Designing a minibinder against a Caldilineaceae ester cyclase

A tryptophan in a surface loop is the most distinctive residue of this site on the ester cyclase from a Caldilineaceae bacterium. Near it lie a proline-rich loop bearing a tyrosine and the leucines of the C-terminal stretch. The binder is a helical protein of 91 residues. All structures and binding effects described here are predicted by computation, and none has been measured.

Target sequence: MSTGLKANILRFIDEIWYKGNLAALDEFCTPAVIRHQPPYPTITGLDAFRANIADTRAIWPDIKMTVEEFIITDDIVVMRGFWSGTHTEPLRWTNLPPTGKQVKVPLCEVMHMVDGKIAELFGYYDNLGMLRQLGLG

Starting binder: GSLKEAGKIVMDSVRDQKKALQKFQKEGGTQFDLEYIQGPLIMLGLAALQFKDARDKVEEILDKLEDPYQEVTPEFLAEAISELEALEPKM

The two are predicted to dock like this:
């Protein structure tokens, strides 16, 4: 049922990304969850994914994901939209002091679901657009 | 101006990846650790494209970093870092 998967993903976005309830990640993802986000290496497992989310939220404490379109099949959820946030901590790979700049970055996430939980995510983001909004592109 | 600031940020960040690679070479690690250096270098190359005098060379470096058939080794990353550092006067 596509309505069940959509509701699960919306709760995931709200609880994990917006509220930062990272202890609850196992309610939304399988234990062996795999996250792809080129050009960064693939992340496997709940602990690694939780750490990745925590790092991202430290850089962008007001991160918000806005979904403009869902495309849902039996076991695949695609969401298209954007994430937004204010750059308030040094970027993970630079020493840039917080700029205070806000970004709005288009995204597309493809999620493979098992028993209503996320088993694998493929995230595609407008990295050049983000760099340009930060004054680095 | 802001371009000079961007150039400094890019170069400082390249040097941070150099330090990460030196730590890997000294202490060891896994293929994941090398790829975690490669990813940021690709992002820094993308940022460096804004500098007209460096752009052609940056595109060559990015082509190598993004080559799916290129083995990611400490030596490969060291060469990419060295090539990016050499562009500092053009940033």
């Amino acid at each position: 049922m596509s309505t069940g998967l959509k509701a699960n993903i919306l709760r995931f976005i709200d609880e994990i990304w917006y509220k930062g309830n990272l202890a609850a990640l196992d309610e939304f993802c399988t234990p062996a969850v795999i996250r792809h986000q080129p050009p960064y290496p693939t992340i496997t497992g709940l602990d690694a994914f939780r750490a990745n989310i925590a790092d991202t939220r430290a850089i962008w404490p007001d991160i918000k994901m806005t979904v403009e379109e869902f495309i849902i099949t039996d076991d695949i959820v695609v969401m298209r939209g954007f994430w937004s946030g204010t750059h308030t901590e040094p970027l993970r790979w630079t020493n840039l002091p917080p700029t205070g700049k806000q970004v709005k970055v288009p995204l597309c996430e493809v999620m493979h679901m098992v028993d209503g939980k996320i088993a694998e995510l493929f995230g595609y983001y407008d990295n050049l657009g983000m760099l340009r909004q930060l004054g680095l592109g | 101006g802001s371009l000079k600031e961007a150039g400094k940020i890019v170069m400082d960040s390249v040097r941070d990846q150099k330090k990460a690679l030196q730590k890997f070479q000294k202490e060891g690690g896994t293929q994941f650790d090398l790829e975690y250096i490669q990813g940021p270098l690709i992002m820094l190359g993308l940022a460096a494209l804004q500098f007209k005098d460096a752009r052609d060379k940056v595109e060559e470096i990015l082509d190598k970093l993004e080559d799916p058939y290129q083995e990611v080794t400490p030596e490969f990353l060291a060469e990419a870092i060295s090539e990016l550092e050499a562009l500092e006067p053009k940033m």

At the start, binder helix 2 sets P40, M43 and L44 against that tryptophan, target W93, and also covers target P39 to P41. Helix 1 runs along target T94 to L96. Each trial alters the current lead, initially the starting binder.

Trial 1. P40D sends computed binding sharply up. In helix 2, proline only packs against target W93. Aspartate keeps that contact and adds a hydrogen bond to target Y40. The new bond probably helps, as may removing a proline from a helix. This design becomes the current lead.

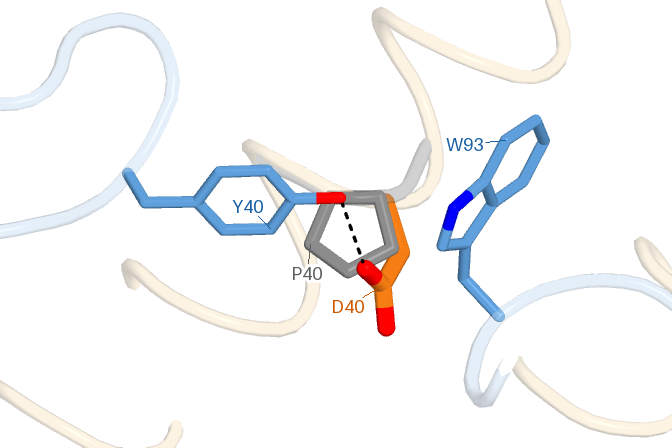
P40D beside target Y40 and W93, with the old side chain gray, the new one orange and target residues blue. Each close-up shows one of several predicted models, with close polar atoms joined by dashes; a bond that most other predictions lack is treated as absent in the text.

Trial 2. With A6Q, Y36I and D40T, computed binding goes far down. The binder can no longer be placed reliably, so the new contacts are unknown. In the current lead, binder Y36 hydrogen-bonds to target R92 and D40 to target Y40. Removing both could matter, but no single change can be blamed.

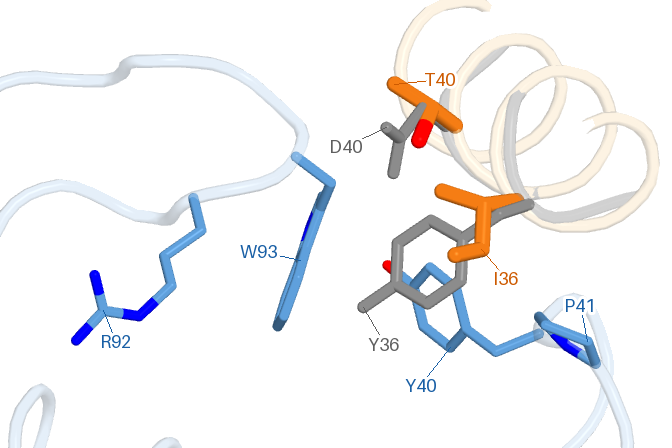
Y36I and D40T with target Y40, P41, R92 and W93.

Trial 3. M43Y brings computed binding down steeply. This helix 2 methionine lies among target P39, Y40, W93 and N127. Tyrosine touches all four and even adds a hydrogen bond to N127, so the contacts do not explain the drop. A rigid ring may fit less well than a flexible chain.

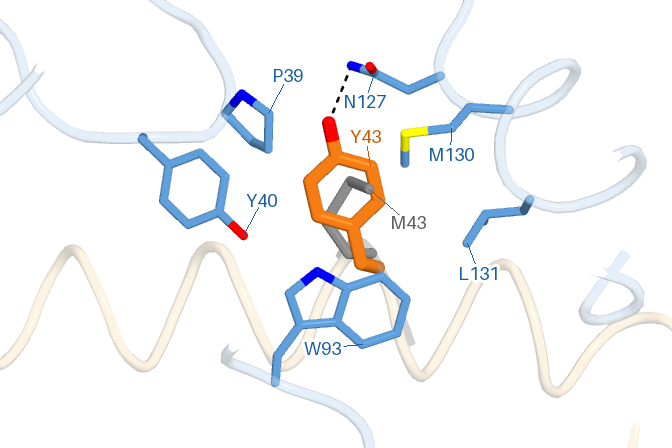
M43Y amid target P39, Y40, W93, N127, M130 and L131.

Trial 4. After L44I, computed binding is about level. Both side chains rest on target W93 from helix 2, suggesting that the ring accepts either hydrophobic shape. The current lead keeps leucine.

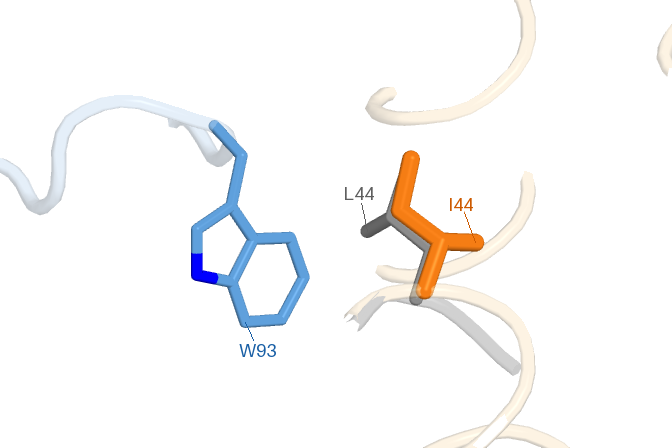
L44I next to target W93.

Trial 5. A6S, D40Q and L44M together take computed binding down. Binder S6, in helix 1, bonds to the backbone of target G135, Q40 retains the bond to target Y40, and M44 stays on target W93. However, binder S13 loses its hydrogen bond to target T94. That loss or the missing charge at position 40 may contribute.

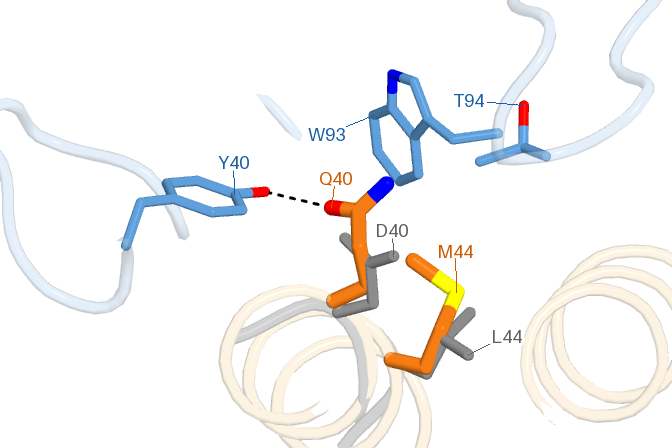
D40Q and L44M near target Y40, W93 and T94.

Trial 6. I42A leaves computed binding essentially unchanged. Alanine still reaches target P39 from helix 2, so bulk seems unnecessary here. Elsewhere, binder A47 and L49 gain contacts while S13 and Q50 lose hydrogen bonds to the target backbone, perhaps an even trade. The change is not kept.

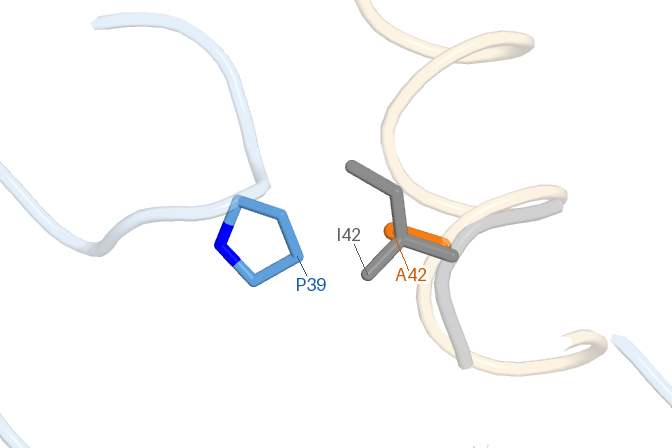
I42A beside target P39.

Trial 7. Under L46H, computed binding goes down a long way. The helix 2 leucine only grazes target N127, L128 and L131, and histidine's contacts are similarly faint. Binder L44 comes off target W93, and Q50 off L136 and G137, despite gains elsewhere. A polar ring beside target leucines may unsettle the helix.

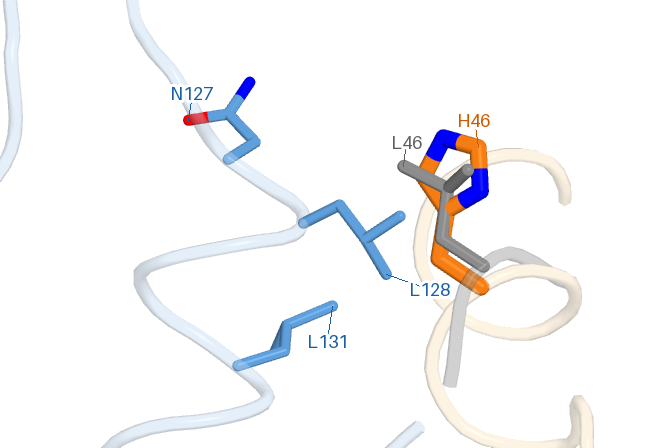
L46H with target N127, L128 and L131.

Trial 8. V10I, Q17E and Y36E hold computed binding roughly steady. The two helix 1 positions have little or no target contact before or after. Binder E36 keeps only target P41, giving up tyrosine's contacts with Y40 and R92, so the aromatic ring appears dispensable. The current lead stands.

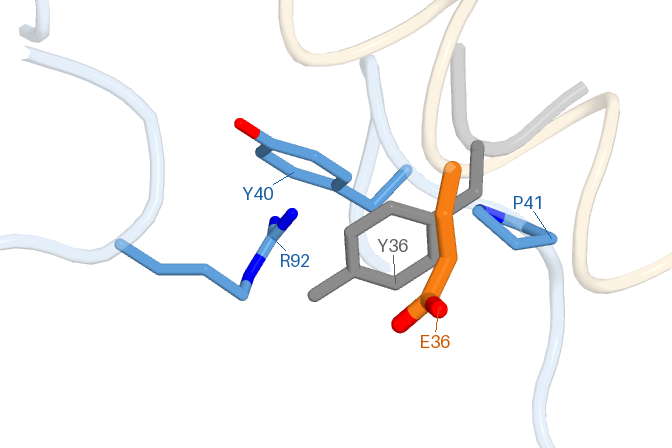
Y36E near target Y40, P41 and R92.

Trial 9. D16V, M43H and L46M push computed binding far down. In helix 1, valine cannot repeat aspartate's hydrogen bond to target N95. Binder H43 bonds to target Y40 but leaves W93, and M46 makes no lasting contact. The effects cannot be separated, though a ring at position 43 again accompanies a large drop.

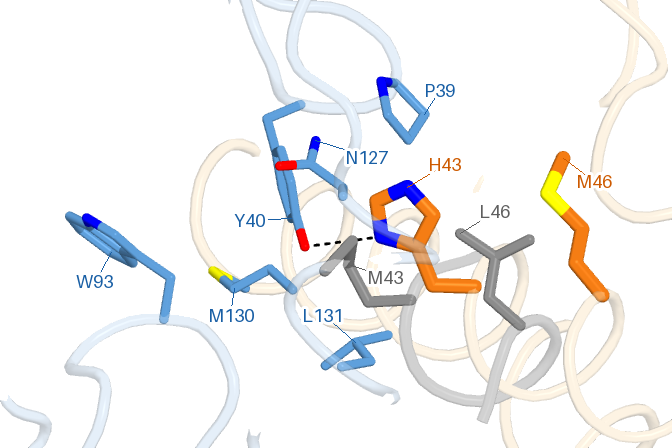
M43H and L46M among target P39, Y40, W93, N127, M130 and L131.

Trial 10. With D12N, D40G and I42A, computed binding goes down heavily. Binder N12 loses a faint contact with target N95, while G40 cannot bond to target Y40 and hardly reaches W93. The binder shifts, and its S13 lets go of target T94 and N95. Since I42A alone is neutral, the helix-weakening glycine is a likelier cause.

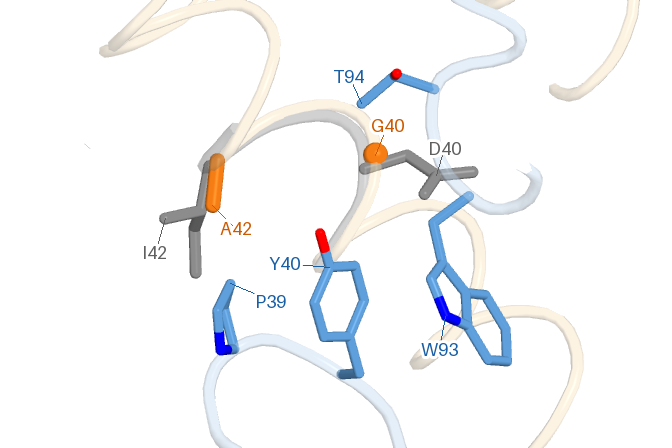
D40G and I42A with target P39, Y40, W93 and T94.

Trial 11. L44Q drives computed binding sharply down. No dependable binding position emerges. Glutamine puts a polar amide where leucine covers target W93. Given that isoleucine is tolerated, this spot seems to need a nonpolar side chain.

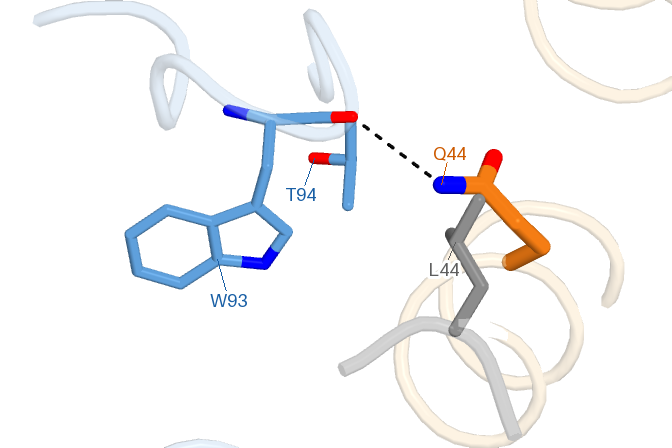
L44Q beside target W93 and T94.

Trial 12. Computed binding goes down with S13H. In helix 1, serine hydrogen-bonds to target T94 and the backbone of N95. Histidine trades these for a bond to the backbone of W93, and lies against W93 and T94. A small hydroxyl apparently matches this loop better.

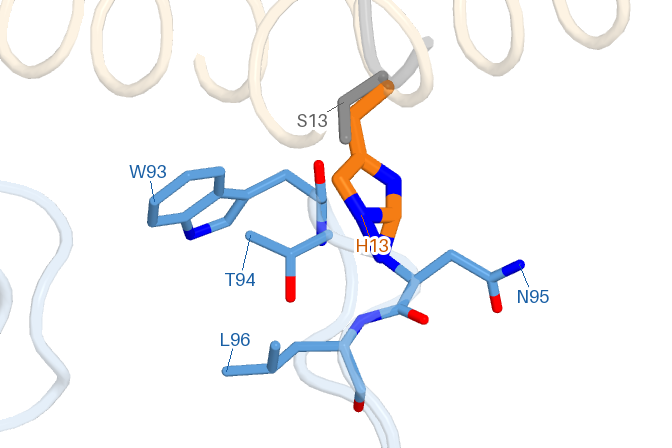
S13H along target W93, T94, N95 and L96.

Trial 13. S13Y, E35L and L44F bring a large fall in computed binding. The binder's placement is too uncertain to assign contacts, including those of position 35, previously on target P41. Aromatic rings at binder positions 13 and 44 might crowd the target's W93 loop, but neither is tested alone.

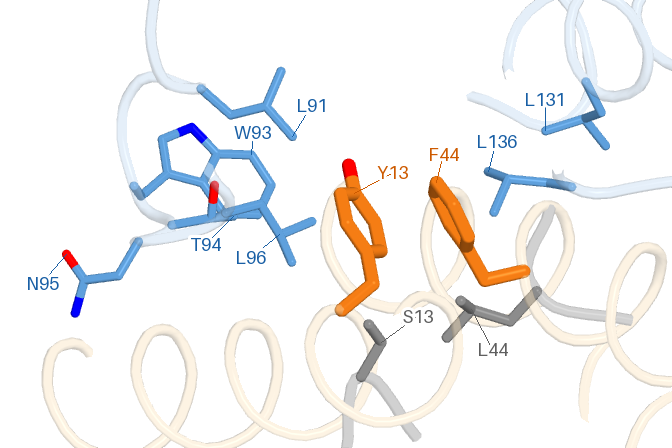
S13Y and L44F with target L91, W93, T94, N95, L96, L131 and L136.

Trial 14. G1L, Y36T and D56A move computed binding up. At the binder's N-terminus, leucine reaches target G135, where glycine made no stable contact, and binder I9 gains contact with target L136. Binder T36 only brushes target Y40, P41 and R92, while position 56 in helix 3 stays off the target. The added nonpolar contact may help, but credit belongs to the set. All three enter the current lead.

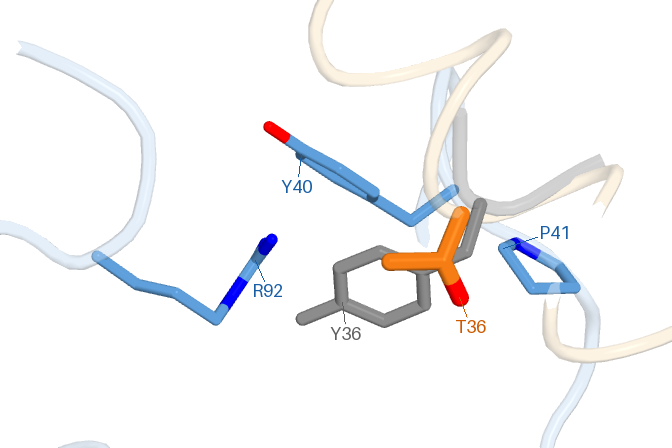
Y36T near target Y40, P41 and R92.

Trial 15. A6E takes computed binding far down. Alanine lightly touches target G135 and L136, whereas glutamate presses on L136 and bonds to the backbone of G137. Binder I9 loses L136. The glutamate may displace that hydrophobic contact and bring negative charge too near the target's C-terminus.

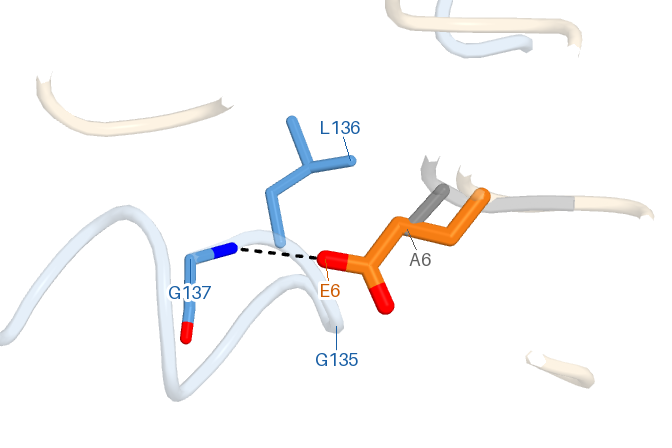
A6E beside target G135, L136 and G137.

Trial 16. After K8R, D12A and T36E, computed binding is down substantially. Binder R8 stays clear of the target, A12 rests on target N95 without the backbone hydrogen bond made by D12, and E36 meets target P41. Glutamate at 36 was tolerated in trial 8, which casts some suspicion on the helix 1 changes.

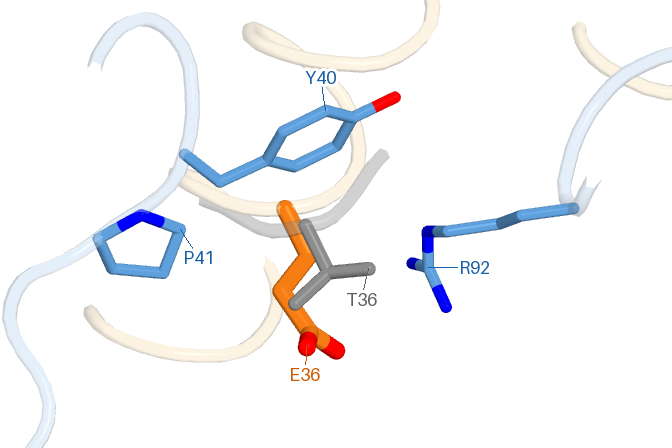
T36E with target Y40, P41 and R92.

Trial 17. L1I, S13M and E35L send computed binding steeply down. Binder positions 1 and 35 keep their contacts with target G135 and P41. Binder M13 lies on target W93 and T94 but lacks serine's hydrogen bonds, and binder D40 loses a salt bridge that it makes to target R92 in the current lead. These polar losses plausibly outweigh the new packing.

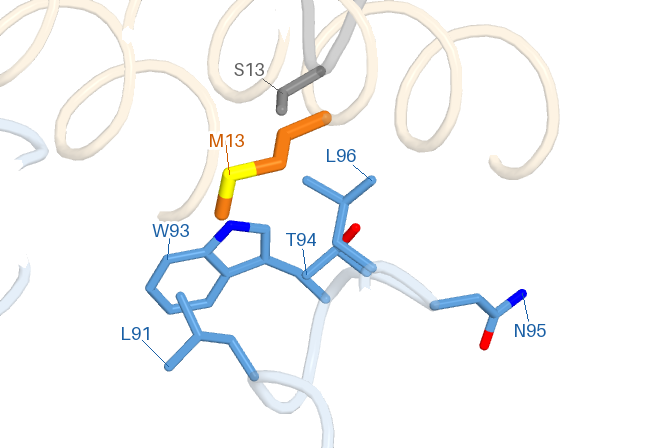
S13M near target L91, W93, T94, N95 and L96.

Trial 18. With E35D, T36Q and D40E, computed binding goes down markedly. Binder D35 stays on target P41, and Q36 settles against target Y40. Binder E40 preserves the contacts with target Y40 and W93 but not the salt bridge to R92. Length may matter as well as charge, though D40E is not isolated.

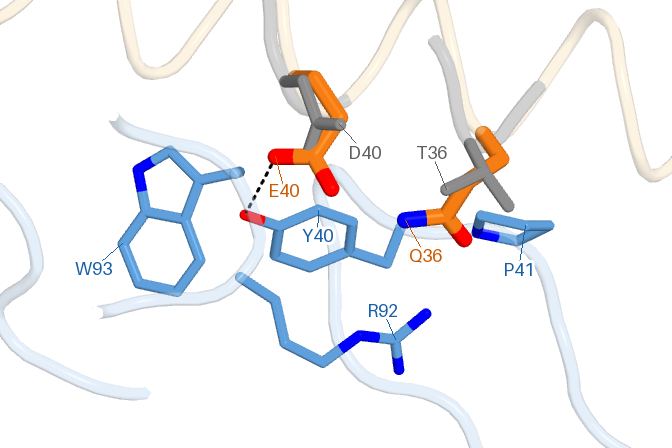
D40E and T36Q among target Y40, P41, R92 and W93.

The best design is that of trial 14, carrying G1L, Y36T, P40D and D56A. Its computed binding is far above the start's, and its interface is modelled with confidence.

Final binder: LSLKEAGKIVMDSVRDQKKALQKFQKEGGTQFDLETIQGDLIMLGLAALQFKDARAKVEEILDKLEDPYQEVTPEFLAEAISELEALEPKM

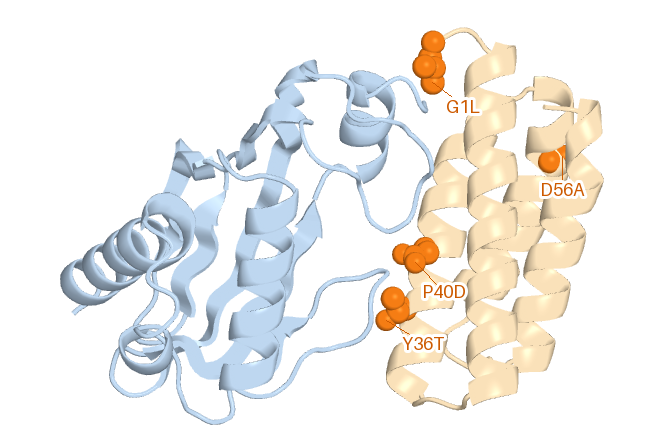
The final complex, with the target pale blue, the binder pale orange and side chains that differ from the start as orange spheres.

The predictions favor a binder that surrounds target W93 with nonpolar side chains and short polar anchors. The clearest gain is aspartate at binder position 40, which in the final design touches W93 and bonds to target Y40 and R92. Beside it, the predictions prefer methionine at 43 and leucine or isoleucine at 44. In helix 1, they favor serine at 13 for target T94 and N95, with D12 and D16 also bonding to N95, although the evidence for those two comes from combined changes. Near the target's C-terminus, the preferred arrangement is a small A6 with nonpolar L1, I9 and L46. Binder positions 36 and 42 look more forgiving.

The predictions argue against rings at binder position 43, bulk at 13, glutamine at 44, histidine at 46 and glutamate at 6. An extra hydrogen bond does not by itself raise computed binding, and fit to the surrounding residues appears to matter more.